Scientist: A loop phenylalanine stands out at this site on an NADPH-dependent FMN reductase from Spirochaetota. The target sequence is: MKILGINGSPRKNGNTRTIISCMLEGVRKAGGEAEYIHLPSYHIEGCIGCEKCRKEKRCTQFFDGMQLLYPKIEKADGIILGSPTYNYNMTPWMKAFIDRLYPYFDFSQQRPGPYSSRLSGKGKKALVFGVCEQIDPKEMGYTIVAMRDAIKVVGYEIFAELAFPAHFYPGSVAKDPSSREKAESAGKAFTASFQGTIA

The starting minibinder, 84 residues long, is: MREEMKSIVRELLRELEGIEPVDEDFLQILKRLLQKIQDKDDKKDVIKQAINVLEQMKQELKDNPKAAKAIQKAIDILKEKESQ

Backbone model:
């Protein structure tokens, strides 16, 4: 089984990366395969709503790094979405990634109307987490809930939502054994949740 | 420029098909790049986008030196054409 760790932070060596790395180490220790993805490195364009994917069932508007991510998403069993809080929400890089999942939706002939996702019913699970500098996690605003609700609609079962407050400086999580242990334990538990469902 | 890009991408695709093991996903991505180059209503800088994708593809194939070398050759040629 394989889990993708998606880092929405523009900071290459910041707290979000450290948290994901600890989670992915937990995945590996529990016998899972893990892959780390730093979204800014993929240069992902925001969806422009062109609707070309209705016919093609894939994005044909942009040939960008998202093209490398589509097969990874389809083959992976789990996804970890990690973002710092930018203005009470996820980062623009995480938002662009999420919006580019639009090709996976199937809409009724009449719109507005019912819709579904081609990733649903495949046993996919997600873990979402946010990071903020403030001690009070309420300062994250919609960061976690926006990622959670968006990835749920795409077809993922939500395994966990985690908050990592009070981390501003890039080395802060690295110097905090409690946060590192929390992240690693979450990665192990996330991996174990798939093993209990194998018939 | 489009014809030059097509030639470079076709050559890369041919080379990667002869190198084992390259994941079929990467080959399919290159085939989609060829289709995108043909799209005359493309409003984006396809050469810069192609270079960026190939750089990331090379990084993902770093443990396959023959594939990484072939991709780097294509990147170098595309960058030279872009800078002219």
């Amino acid at each position: 089984m394989k889990i993708l760790g998606i880092n929405g932070s523009p900071r290459k060596n910041g707290n979000t990366r450290t948290i994901i790395s600890c989670m992915l180490e937990g995945v590996r220790k529990a016998g899972g395969e893990a892959e780390y993805i730093h979204l800014p490195s993929y240069h992902i364009e925001g969806c422009i709503g062109c609707e070309k994917c209705r016919k093609e069932k894939r994005c044909t508007q942009f040939f960008d790094g998202m093209q490398l991510l589509y097969p990874k998403i389809e083959k992976a069993d789990g996804i970890i979405l990690g973002s710092p809080t930018y203005n009470y929400n996820m980062t623009p890089w995480m938002k662009a990634f999420i919006d580019r999942l639009y090709p996976y939706f199937d809409f009724s002939q009449q719109r507005p109307g019912p819709y579904s996702s081609r990733l649903s019913g495949k046993g996919k699970k997600a873990l979402v987490f946010g990071v903020c500098e403030q001690i009070d996690p309420k300062e994250m605003g919609y960061t976690i809930v926006a990622m959670r609700d968006a990835i749920k609609v795409v077809g993922y079962e939500i395994f966990a939502e985690l908050a990592f407050p009070a981390h501003f400086y890039p080395g802060s999580v690295a110097k905090d054994p409690s946060s590192r242990e929390k992240a690693e334990s979450a990665g192990k538990a996330f991996t174990a949740s798939f093993q209990g469902t194998i018939a | 420029m489009r014809e030059e890009m097509k030639s470079i991408v076709r050559e890369l695709l041919r080379e990667l098909e002869g190198i084992e093991p390259v994941d079929e996903d990467f080959l399919q991505i290159l085939k989609r790049l060829l289709q995108k180059i043909q799209d005359k209503d493309d409003k984006k800088d396809v050469i810069k986008q192609a270079i960026n994708v190939l750089e990331q593809m090379k990084q993902e194939l770093k443990d396959n030196p023959k594939a990484a070398k072939a991709i780097q050759k294509a990147i170098d040629i595309l960058k030279e054409k872009e800078s002219q």

How do they meet?

Colleague: All structures and binding effects here are computed, and none of these binders has been made or assayed. The binder's second and third helices cover that phenylalanine, target F63, and nearby L68. Around them, binder D23 and D25 form salt bridges with target K75, and binder E60 forms one with target K72.

Scientist: What does K36F do in the binder's second helix?

Colleague: Predicted affinity is much higher. The lysine hydrogen-bonds to the backbone of target T60 and Q61 and rests against F63. Phenylalanine gives up those bonds but lies against both F62 and F63, so aromatic packing probably outweighs the lost polar contacts. Elsewhere, binder N52 leaves target H43, and binder K40 approaches the like-charged target K52. This candidate becomes the parent sequence.

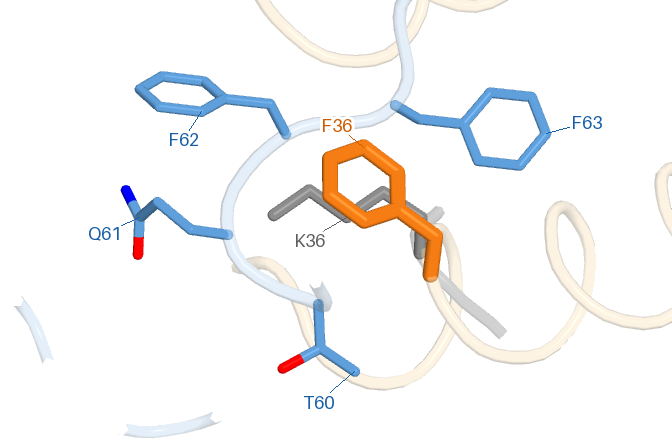
K36F beside target T60, Q61, F62 and F63, with the old side chain gray, the new one orange and target residues blue. The close-ups each come from a single predicted structure, whose polar contacts are dashed; only those that persist from model to model count as bonds in the text.

Scientist: What about F26Y, R32L and L34I together?

Colleague: Predicted binding is far weaker, so the parent sequence stays. In its second helix, F26 touches target L68, R32 lies against target R58 despite their shared charge, and L34 has no steady target contact. The candidate cannot be placed reliably, so contacts cannot tell us which substitution is responsible.

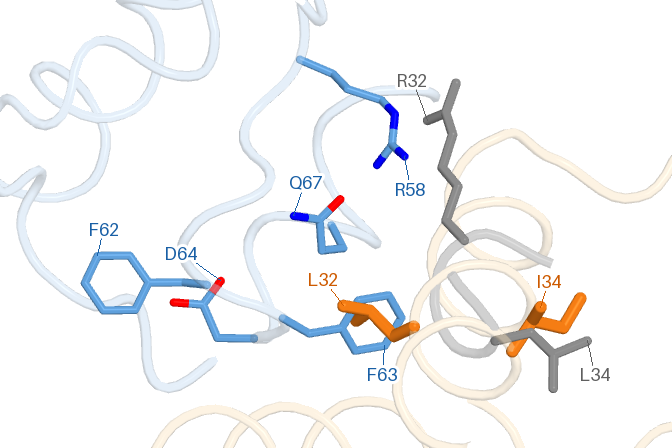
R32L and L34I laid onto the parent's pose, near target R58, F62 and F63.

Scientist: And L34I alone?

Colleague: It is predicted to bind much worse and is set aside. Neither side chain consistently touches the target, yet binder D23 loses target K75, F26 loses L68, and Q49 loses a hydrogen bond to the F63 backbone, while binder Q35 gains one to target R58. Isoleucine branches close to the backbone, which may shift the helix in this sequence.

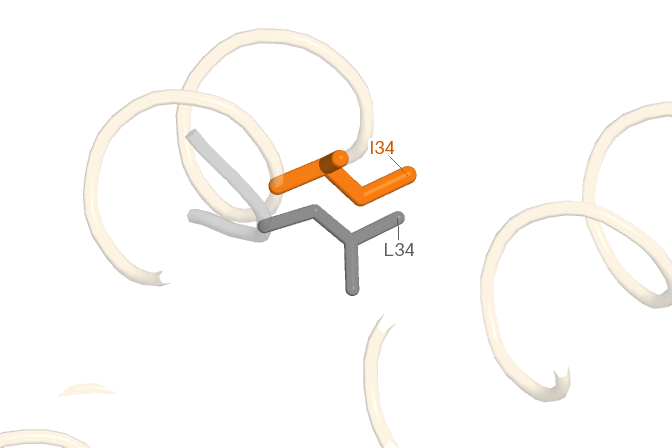
L34I, with no target residue close enough to draw.

Scientist: How does E60A fare in the third helix?

Colleague: Predicted affinity decreases sharply, and E60 stays. Although near the like-charged target E35, the glutamate hydrogen-bonds to Y42 and pairs with K72. Alanine can do neither, a plausible cause, though the candidate's placement is uncertain.

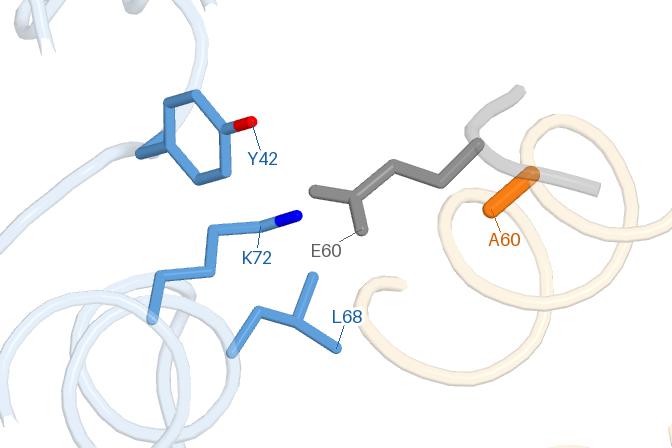
E60A beside target Y42, L68 and K72.

Scientist: What happens with V53W, on the same helix?

Colleague: Predicted binding is much weaker, so it is dropped. Valine sits against target F63, D64 and L68. No dependable arrangement emerges with tryptophan, whose double ring may be too large for that space.

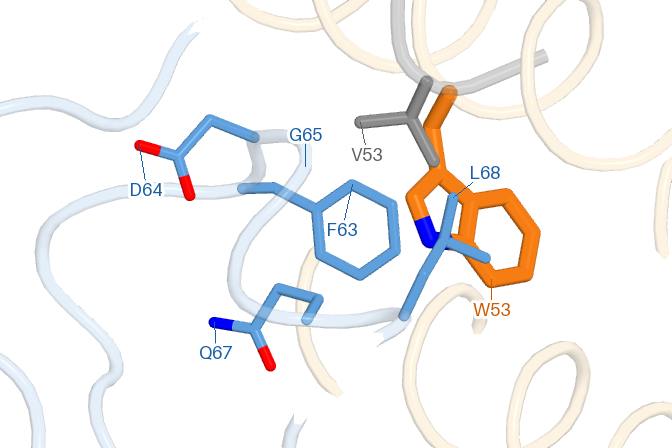
V53W among target F63, D64, G65, Q67 and L68.

Scientist: Suppose the substitutions are L34I, V53F and K81V.

Colleague: Predicted affinity increases, and all three enter the parent sequence. F53 keeps valine's partners, target F63, D64 and L68, while binder positions 34 and 81 have no steady target contact before or after. Binder R32 gains target F63, and Q56 trades target L68 for H43. A single ring may fill the space better than valine without tryptophan's bulk, but its effect is not isolated. The contacts do not explain why L34I is tolerated here.

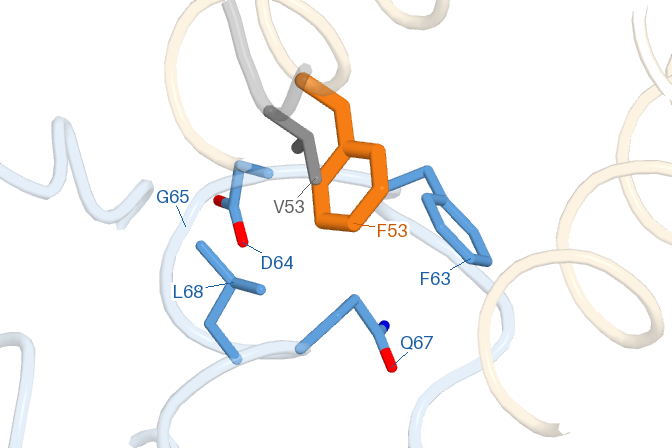
V53F among target F63, D64, G65, Q67 and L68.

Scientist: How about F26L, Q49Y and F53V?

Colleague: That candidate is predicted to bind far worse and is not kept. L26 only grazes target L68. Y49 replaces a hydrogen bond to the target F63 backbone with one to E45, and touches both residues. V53 retains the same three partners. Shrinking two side chains around L68 could cost more than the tyrosine offers, though any of the three may contribute.

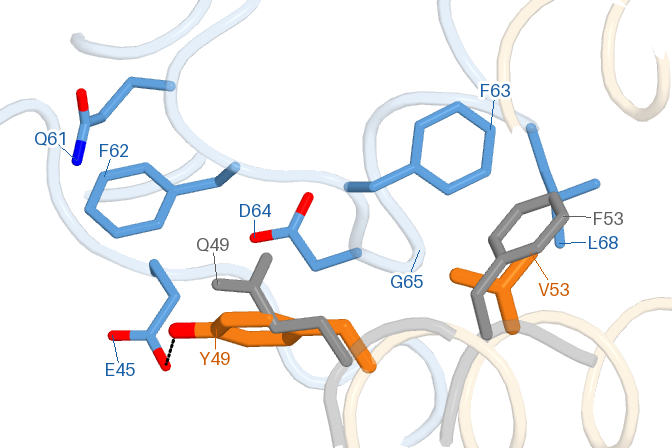
F53V and Q49Y near target E45, F63, D64 and L68.

Scientist: And L27H, R32D and E60A?

Colleague: Predicted affinity is lower, leaving the parent sequence unchanged. Position 27 makes no steady target contact either way. D32 still touches target R58 and F63 and removes a like-charge pairing, but A60 loses the bonds to target Y42 and K72 and merely brushes L68. The drop is milder than with E60A alone, perhaps because D32 compensates, although the parent also differs.

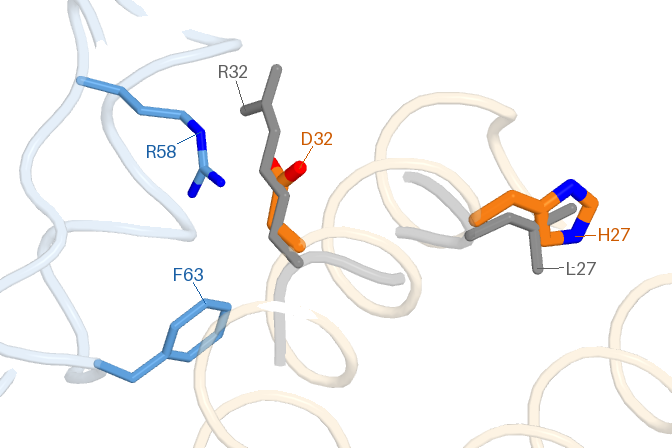
R32D and L27H, with target R58 and F63.

Scientist: What comes of L33Y, M57Q and E60I?

Colleague: Much weaker predicted binding, so none carries forward. In the parent, L33 touches target F63, M57 skims L68, and E60 bonds to Y42 and K72. The candidate has no trustworthy bound model. Losing the glutamate while adding polar groups beside hydrophobic target residues is a possible explanation.

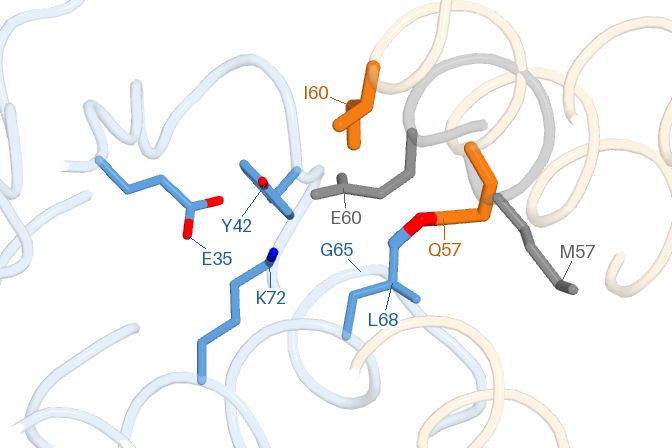
E60I and M57Q near target E35, Y42, L68 and K72.

Scientist: What about D25F, I29W and Q49F?

Colleague: Predicted affinity decreases steeply, and the parent sequence stands. D25 touches target P71 and pairs with K75, I29 spans target F63 and L68, and Q49 bonds to the F63 backbone. The new contacts cannot be assigned with confidence, but phenylalanine can supply neither polar interaction, and tryptophan may crowd the center.

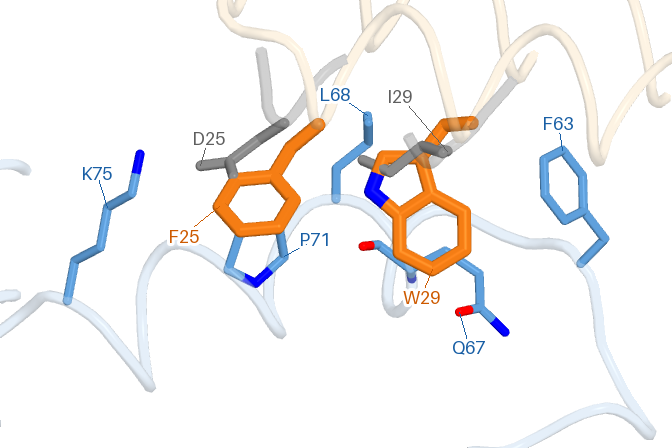
I29W and D25F near target F63, L68, P71 and K75.

Scientist: And F26Y, K43M and Q56L?

Colleague: This candidate is predicted to bind better and becomes the parent sequence. Y26 stays against target L68, L56 keeps glutamine's contacts with target Y42 and H43, and position 43 still has no steady target partner. Binder F53 loses target D64. Leucine may suit the Y42 and H43 rings better than a polar amide does, but the gain belongs to the three substitutions together.

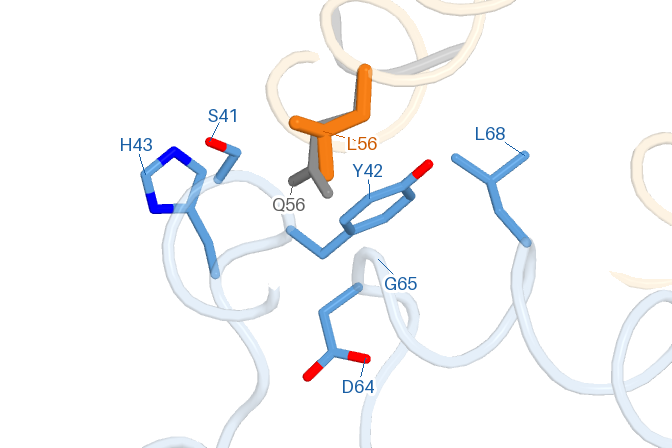
Q56L beside target Y42, H43 and their neighbors.

Scientist: What does Y26W do?

Colleague: Predicted binding is weaker, so tyrosine stays. Tryptophan still reaches target L68, but binder I29, M57 and E60 all lose contact with it. The larger ring seems to hold L68 away from its other partners.

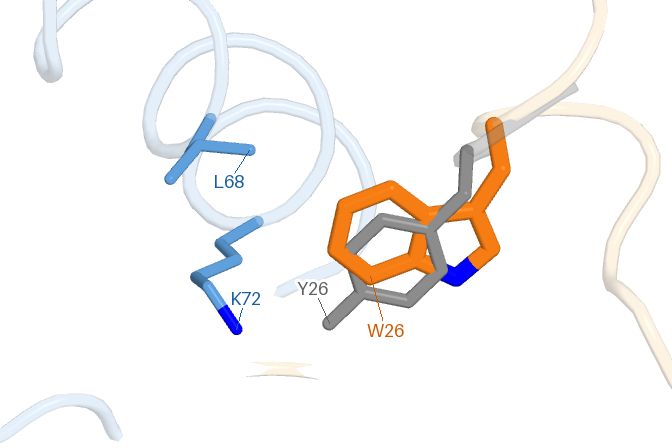
Y26W beside target L68 and K72.

Scientist: How do D25S, L56I and E60M fare?

Colleague: Predicted affinity decreases, and they are left behind. S25 keeps target P71 but loses the K75 salt bridge. M60 touches target Y42 without the hydrogen bond, and loses L68 and the K72 salt bridge. I56 adds target G65, while binder F53 regains D64 and M57 loses L68. The added packing probably cannot replace two charge pairs.

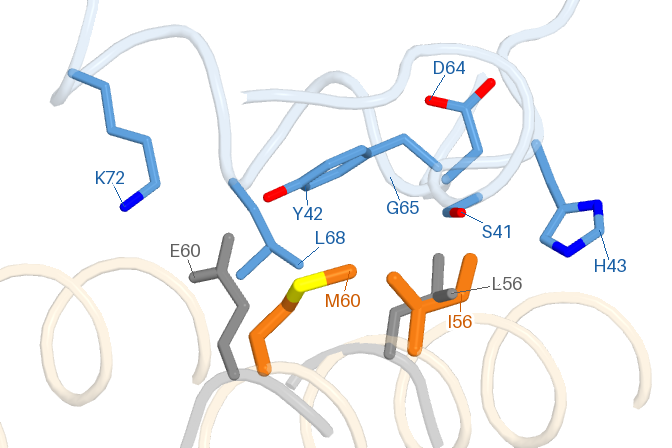
L56I and E60M near target Y42, H43, G65, L68 and K72.

Scientist: And I29Q, K40T and E60R?

Colleague: Predicted affinity is far lower, so the parent sequence holds. This candidate's position on the target is unresolved. T40 removes a positive charge near target K52, but Q29 puts an amide where isoleucine meets target F63 and L68, and R60 reverses the charge facing target K72. Either of those two could account for the loss.

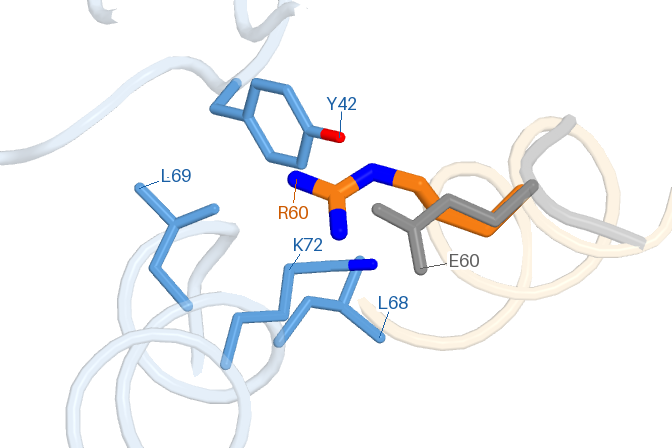
E60R laid onto the parent's pose, near target Y42, L68, L69 and K72.

Scientist: What about L56W?

Colleague: It is predicted to bind worse, and leucine stays. Leucine lies against target Y42 and H43, whereas tryptophan touches H43, D64 and G65. Its bulk may turn it away from Y42 toward a less hydrophobic surface.

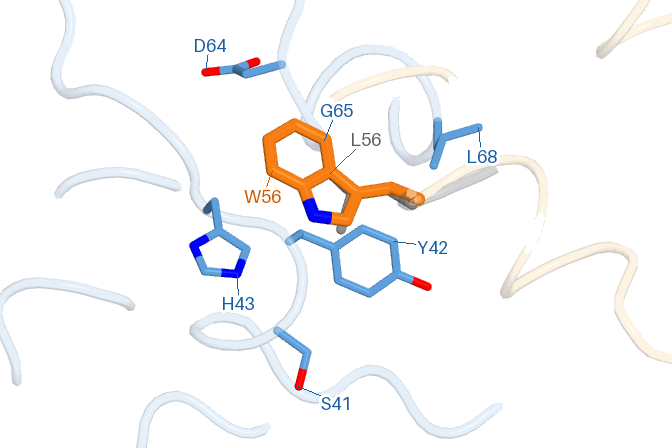
L56W beside target Y42, H43, D64 and G65.

Scientist: Which candidate ranks highest overall?

Colleague: The one carrying F26Y, L34I, K36F, K43M, V53F, Q56L and K81V, whose predicted binding is much stronger than the starting design's: MREEMKSIVRELLRELEGIEPVDEDYLQILKRLIQFIQDKDDMKDVIKQAINFLELMKQELKDNPKAAKAIQKAIDILKEVESQ

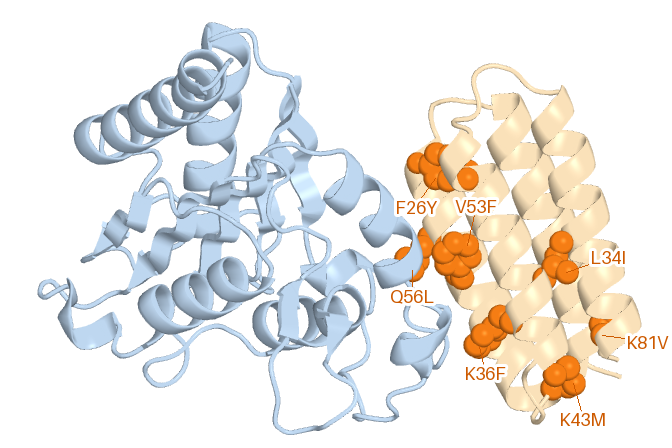
The final complex, with the target pale blue, the binder pale orange and side chains that differ from the start as orange spheres.

Scientist: So what does this target want from a binder?

Colleague: The predictions favor a hydrophobic cover over target F62, F63 and L68. Phenylalanine at binder position 36 has the clearest support. F53, Y26 and L56, the last against target Y42 and H43, are favored within combinations, while I29, L33 and M57 complete the packing. Around that center, the favored design keeps E60 for target Y42 and K72, D23 and D25 for K75, and Q49 for the F63 backbone.

The predictions argue against tryptophan at 26, 53 or 56. Every candidate replacing E60 also ranks lower, as do the combinations that alter D25 or I29. They point to medium-sized nonpolar or single-ring side chains in the middle, with acidic ones facing target K72 and K75.